# Reading a nanobody interface on a DUF448 protein

An arginine projects from a helix of the target, a DUF448 domain-containing protein from a Bacillota bacterium, and meets several residues of the starting nanobody's CDR3 loop. Nearby, CDR2 lies against a target loop and a second helix. All structures and outcomes here come from a structural model, so they are plausible predictions that no experiment has checked.

Target sequence: MVKVKKIPMRQCIACRNQKPKRELVRIVRNNQGQLLFDQKGKLPGRGAYLCVSADCLRKAVKENLFARHLDIKPDAALLAQLENLIGDNPD

Starting nanobody: QVQLQESGGGLVQAGGSLRLSCAASGRGSSRYDMGWFRQAPGKEREFVAAIYFIGHTTNYADSVKGRFTISRDNAKNTVYLQMNSLKPEDTAVYYCAAARVAYDEDDYDYWGQGTQVTVSS

Folding the sequences together gives this model.
């Protein structure tokens, strides 16, 4: 009998809901003091998770949650990547 | 939600080339990470290649590096797998798969029906 693999769960920093990791983006602070989208989930460093959701991104920016959790603000390039990934209107 | 349809499979001689296509449809599908997997008879399905929405970065299984190329046409919402220098061990059903965010090969939630690739010696 093939065992079903456990789905890792993480908490979104904005809505605080627990969700499967694959429904969240991981943002990590690297050792050069930059916030990066961690595409593969394997970059070293402290990370924070956010829903792939316009509401959660808006809240994280408005309430400065990236800086609160990771000690630095996201730059414009990272924010543009996240907005592009989420999209304002689903296709 | 996301629907995937593969095409381009067939019979090819060893050393030959083949290009697979995966047309995606459904709400938000153009923003998904996309991958190709394959399954030979009697074997477990294995990862072949992925292309990620952010950055257009790619990842390949070691067994296909240098021979296969994954690419994406955003205007057509279609992912391609160019397969060169084909070997008999590449014979398998090839599946297109999609994930909202693919951290792991187990994160793909949407799958096509598969297309058969047969490489004769």
């Amino acid at each position: 009998m093939v065992k079903v693999k456990k789905i890792p769960m993480r908490q979104c920093i904005a809505c605080r809901n627990q969700k499967p990791k694959r429904e969240l983006v991981r943002i990590v602070r690297n050792n050069q003091g930059q916030l990066l989208f961690d595409q593969k989930g394997k970059l070293p460093g402290r990370g924070a998770y956010l829903c792939v959701s316009a509401d959660c991104l808006r809240k994280a920016v408005k309430e400065n949650l990236f800086a609160r959790h990771l000690d630095i603000k996201p730059d414009a390039a990272l924010l543009a990547q996240l907005e592009n990934l989420i999209g304002d209107n689903p296709d | 939600q996301v629907q995937l349809q593969e095409s381009g499979g067939g019979l090819v001689q060893a050393g030959g080339s083949l290009r697979l296509s995966c047309a995606a449809s459904g709400r938000g599908s153009s923003r998904y990470d996309m991958g190709w997997f394959r399954q030979a008879p009697g074997k477990e399905r294995e990862f072949v290649a992925a292309i990620y929405f952010i950055g257009h970065t790619t990842n390949y299984a070691d067994s296909v590096k240098g021979r296969f190329t994954i690419s994406r046409d955003n205007a057509k919402n279609t992912v391609y797998l160019q397969m060169n220098s084909l070997k008999p061990e590449d014979t398998a059903v090839y599946y297109c798969a999609a994930a909202r965010v693919a951290y792991d090969e187990d994160d793909y939630d949407y799958w096509g029906q598969g297309t058969q690739v047969t490489v004769s010696s």

Residues are numbered sequentially along each chain, not by an antibody scheme, which makes that arginine target R22. Every swap is in the nanobody, and each design is compared with its parent, the best design up to that point.

## 1. What does Y52W do in CDR2?

Result: The swap is predicted to boost binding, and this design becomes the parent. Nanobody Y52 rests against target Q39 and K40, and W52 keeps the same partners. The larger indole ring probably covers more of the hydrocarbon portions of these long, polar side chains.

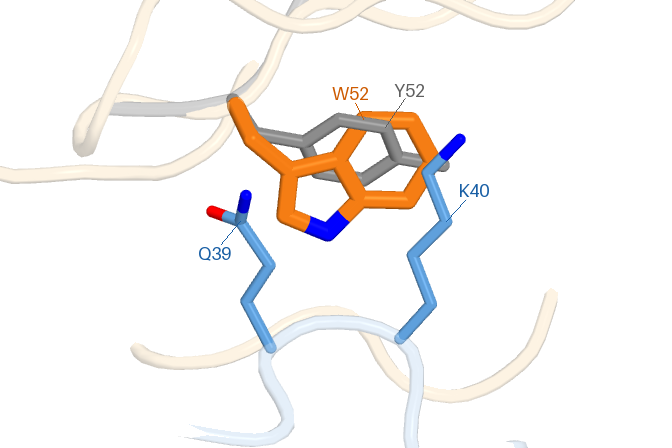
Y52W beside target Q39 and K40, with the old side chain in gray, the new one in orange and target residues in blue. These views use one predicted model apiece and draw its polar contacts as dashes; some don't hold up in repeat predictions, and the text doesn't count them.

## 2. How does G28R in CDR1 fare?

Result: Computed binding goes down sharply, and the parent stays. Nanobody G28 only grazes target N89, and with arginine there the model cannot place the nanobody reliably. Glycine permits backbone shapes that other residues resist, which CDR1 may need here.

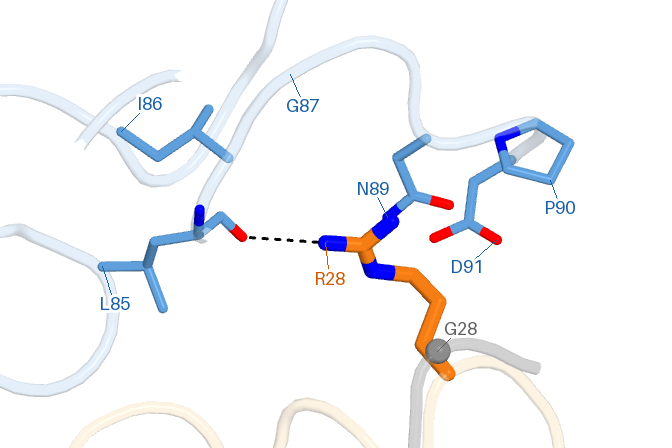
G28R with the target stretch L85, I86, G87, N89, P90 and D91.

## 3. What about G28I at the same position?

Result: Isoleucine is predicted to be very damaging and is not kept. The faint contact with target N89 again gives way to an uncertain binding arrangement. Since charged and hydrophobic replacements both do badly, the likely requirement is glycine's small size or flexibility.

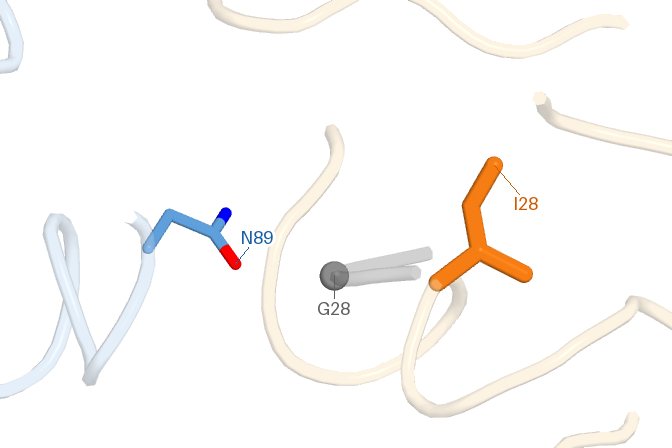
G28I, overlaid on the parent's pose, with target N89.

## 4. What happens with W52L and D106P together?

Result: The pair is predicted to destabilize the complex severely and is dropped. In the parent, W52 lies against target Q39 and K40, while D106 in CDR3 makes a backbone hydrogen bond to target R22. The variant has no dependable pose. Leucine offers less surface than tryptophan, and proline restricts the backbone and lacks an amide hydrogen, so either could be responsible.

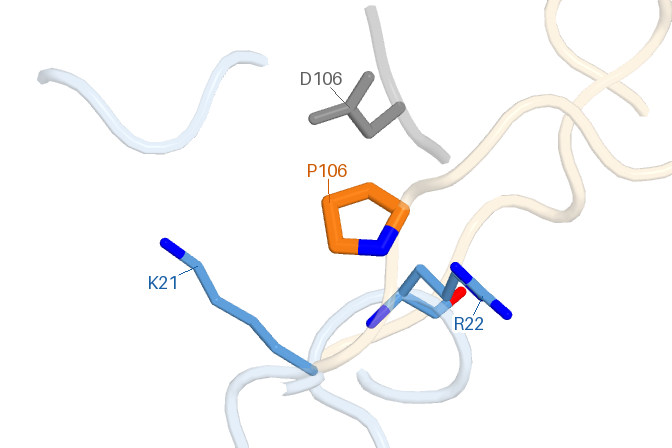
D106P, overlaid on the parent's pose, with target K21 and R22.

## 5. How do R27I and D107Q affect the complex?

Result: Together they are predicted to diminish binding greatly, so the parent is unchanged. Its R27 in CDR1 just brushes target N89, and its D107 in CDR3 sits against target R22. After the swaps, the model finds no convincing fit. Removing a negative charge beside an arginine could be costly, but this design cannot separate the two effects.

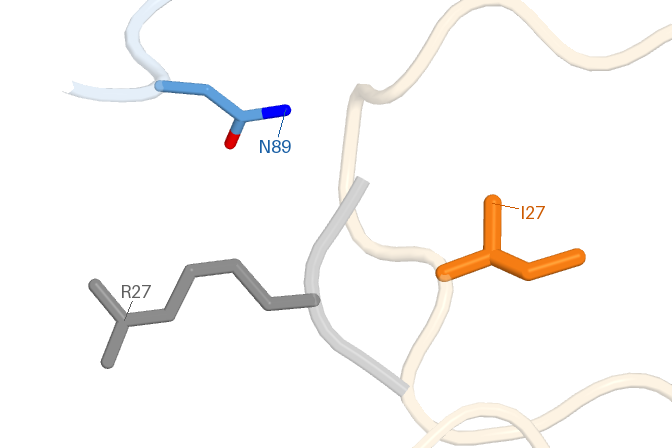
R27I, overlaid on the parent's pose, with target N89.

## 6. What follows from F53H with D107E?

Result: Computed binding falls steeply, and neither swap is retained. Nanobody F53 in CDR2 normally leans on target N84 and L85, and D107 on target R22, but the variant's placement is unreliable. Histidine is a more polar partner for leucine, while glutamate holds the same charge as aspartate farther out. Either change might upset the fit.

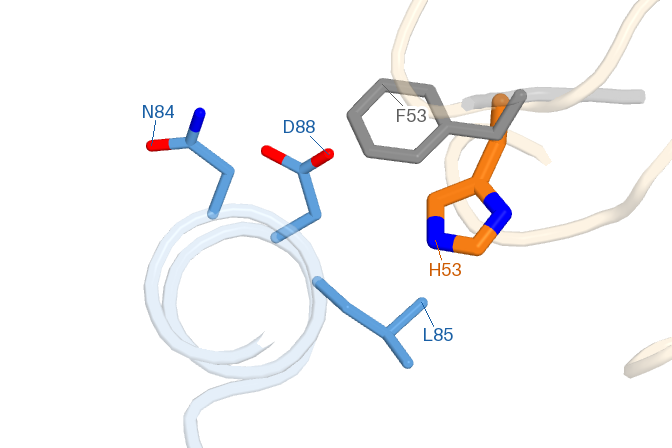
F53H with target N84, L85 and D88.

## 7. What does R27K change in CDR1?

Result: Lysine is predicted to be tolerated, with essentially no change in binding, and the parent keeps R27. K27 settles against target N89, which the arginine hardly reaches. Both side chains are long and positively charged, and the closer contact at this edge of the site seems to add little.

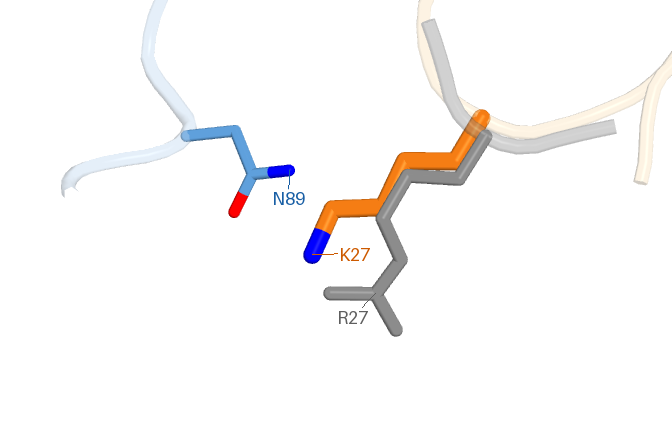
R27K beside target N89.

## 8. What is the effect of T57S in CDR2?

Result: This swap is predicted to be advantageous, and it joins W52 in the new parent. Threonine and serine both make only glancing contact with target Q39 and K40, so the contacts do not explain the gain. Serine keeps the hydroxyl and sheds a methyl group, which may let the loop settle more easily.

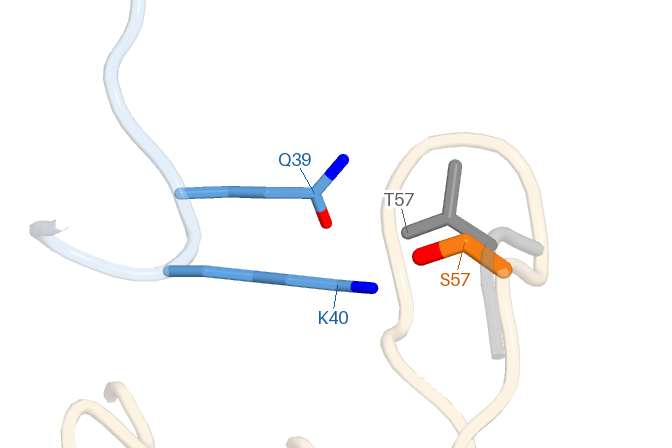
T57S beside target Q39 and K40.

## 9. How does F53V combine with D107W?

Result: The combination is predicted to be very harmful and is set aside. The parent's F53 contacts target N84 and L85, and its D107 contacts target R22, whereas the variant cannot be positioned with confidence. One swap shrinks a hydrophobic side chain and the other replaces a small acid with a bulky ring. Their shares of the loss are unresolved.

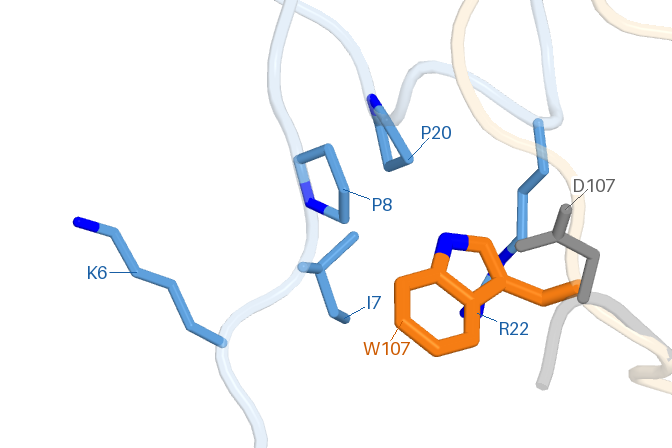
D107W, overlaid on the parent's pose, with target K6, I7, P8, P20 and R22.

## 10. What does R100M do in CDR3?

Result: Methionine is predicted to diminish binding drastically, so R100 remains. This nanobody arginine lies against target V52 and hydrogen-bonds to the backbone of target L85. With M100, no trustworthy pose emerges. Methionine can mimic arginine's hydrocarbon stem but not its charged, hydrogen-donating tip, suggesting that packing alone is insufficient here.

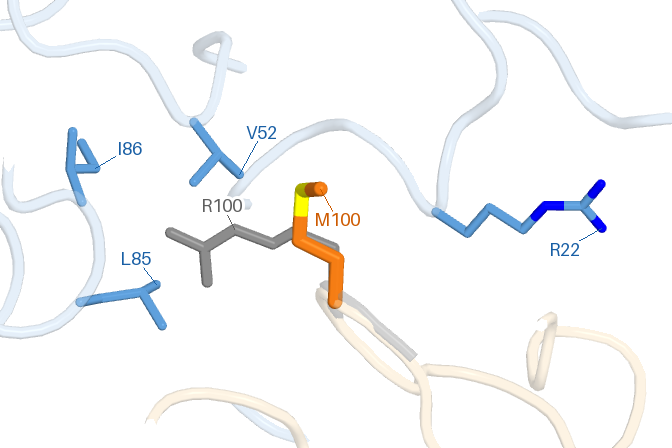
R100M with target R22, V52, L85 and I86.

## 11. What comes of Y103R and D107S in CDR3?

Result: Computed binding drops a long way, and the parent stands. Nanobody Y103 nestles among target K21, R22, R26, Q39, K40 and G41, and hydrogen-bonds to the backbone of target L24 and R26. D107 adjoins target R22. The variant has no well-defined placement. Putting arginine into this basic pocket while removing a nearby acid probably creates repulsion, though neither swap is isolated.

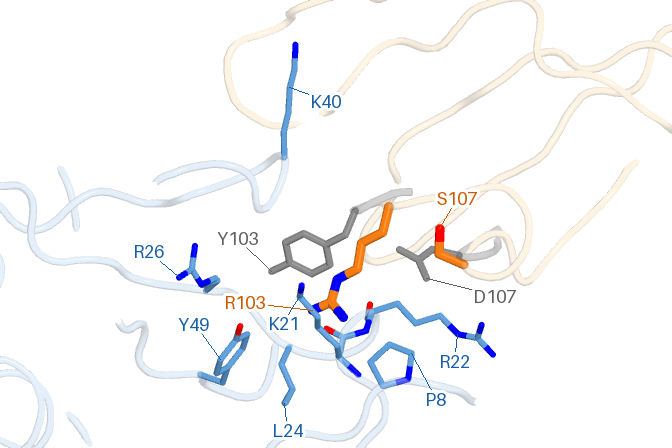
Y103R and D107S, overlaid on the parent's pose, with target residues including K21, R22, L24, R26 and K40.

## 12. How do G55D and D109A fare together?

Result: The pair is predicted to stabilize the complex, and both swaps pass into the new parent. In CDR2, G55 has no consistent target partner, whereas D55 hydrogen-bonds to target Q39. In CDR3, D109 forms a salt bridge with target R22, which A109 scarcely contacts.

Neighboring nanobody residues adjust too. S57 gains a hydrogen bond to target K40, V101 comes to rest on target F37, and I54 loses a backbone hydrogen bond to target Q39. The new contacts may outweigh the lost ones, but neither swap can be credited alone.

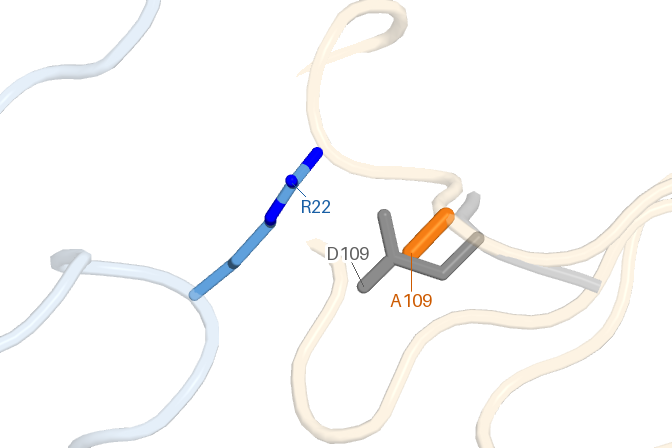
D109A beside target R22.

## 13. What does F53V do on its own?

Result: Valine is predicted to be highly damaging, and F53 stays. The phenylalanine ring rests on target N84 and L85, while the shorter V53 hardly reaches L85. Nanobody I54 also loses contact with target N84, and V101 with target F37. The ring therefore appears to support its neighbors as well as cover the helix. This swap could by itself account for the loss in design 9.

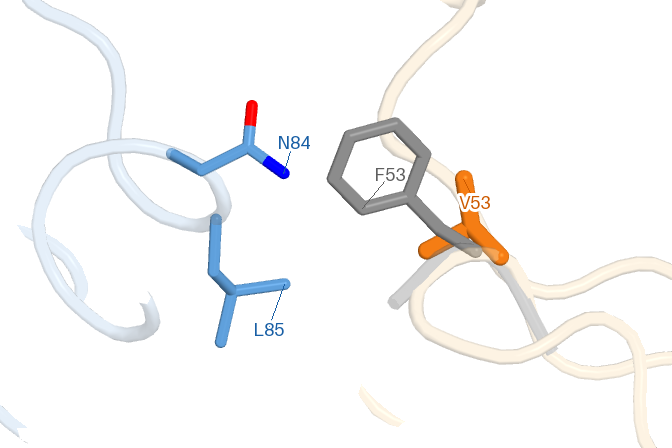
F53V with target N84 and L85.

## 14. What happens when S30A accompanies F53V?

Result: The two are predicted to destabilize the complex strongly and are not adopted. Neither serine nor alanine at CDR1 position 30 engages the target consistently. V53 again only skims target L85, and the contacts of I54 with target N84 and of V101 with target F37 disappear. Nanobody R27 moves against target N89, but the result resembles F53V alone, pointing to the missing ring as the main cause.

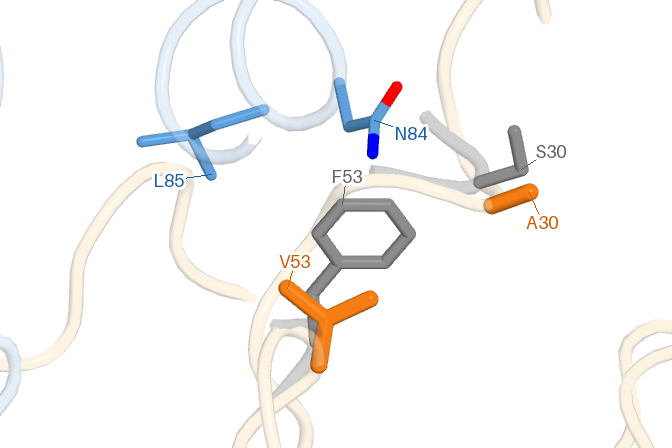
F53V and S30A, with target N84 and L85.

## 15. How do I54T and S57R act in CDR2?

Result: Computed binding goes far down, leaving the parent in place. Its I54 fits against target F37, Q81, N84 and L85, and its S57 hydrogen-bonds to target K40. The model cannot settle on a pose for the variant. Threonine brings a hydroxyl to a partly hydrophobic patch, and arginine brings bulk and positive charge beside a lysine. Either or both could be at fault.

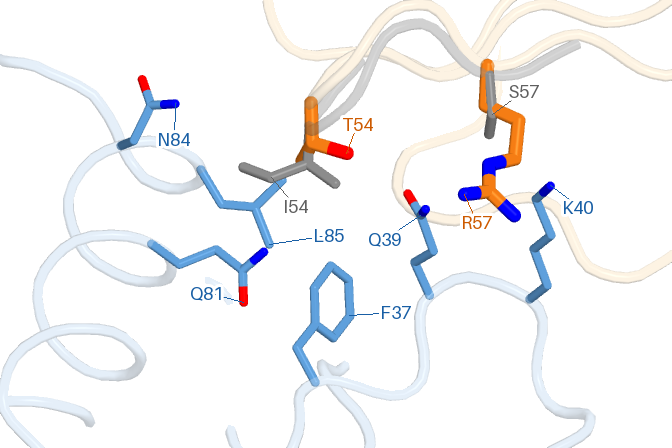
I54T and S57R, overlaid on the parent's pose, with target F37, Q39, K40, Q81, N84 and L85.

## 16. What is the effect of D107Y in CDR3?

Result: Tyrosine is predicted to be severely harmful, so D107 is retained. The aspartate lies against target R22, and its replacement leaves the nanobody's placement uncertain. Designs with glutamine, glutamate, tryptophan or serine here also do badly, although each carries another swap. A short, acidic side chain may be what suits this spot.

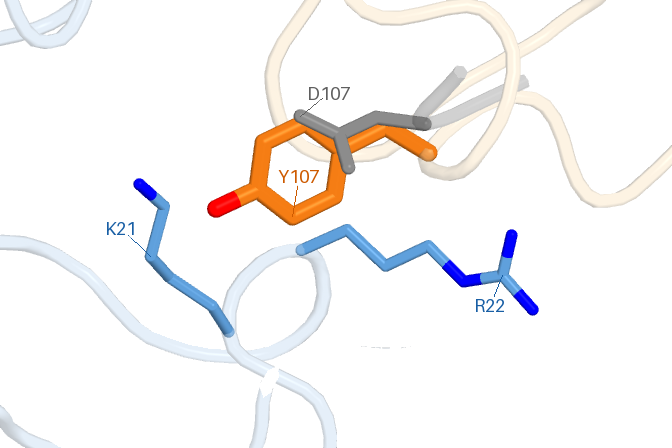
D107Y, overlaid on the parent's pose, with target K21 and R22.

## What does this target want from a binder?

The best design overall is design 12, carrying Y52W, G55D, T57S and D109A. Its predicted binding is far better than that of the starting nanobody, and its modelled interface is moderately confident.

Final nanobody: QVQLQESGGGLVQAGGSLRLSCAASGRGSSRYDMGWFRQAPGKEREFVAAIWFIDHSTNYADSVKGRFTISRDNAKNTVYLQMNSLKPEDTAVYYCAAARVAYDEDDYAYWGQGTQVTVSS

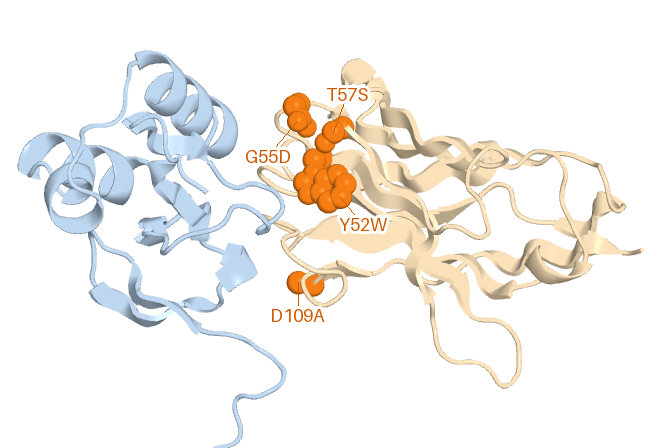
The whole final complex, with the target in pale blue, the nanobody in pale orange and side chains that differ from the start as orange spheres.

In CDR2, the predictions favor a broad aromatic W52 against target Q39 and K40, with the small polar D55 and S57 hydrogen-bonding to those same residues. They also favor hydrophobic bulk at F53 and I54, covering the target helix around N84 and L85. The evidence is direct for F53, while I54 and D55 are changed only in pairs.

In CDR3, the models favor R100 reaching the backbone of target L85, Y103 filling the basic pocket, and a short acid, D107, beside target R22. Nanobody V101 adds a backbone hydrogen bond with R22 and contact with target F37. The salt bridge from D109 appears dispensable, at least alongside G55D.

In CDR1, the predictions favor keeping G28 and accept arginine or lysine at 27. R31, never swapped, hydrogen-bonds to the backbone of target N84. The changes they most clearly advise against are a bulky side chain at 28, shrinking F53, removing R100's polar tip and replacing D107 with a large ring.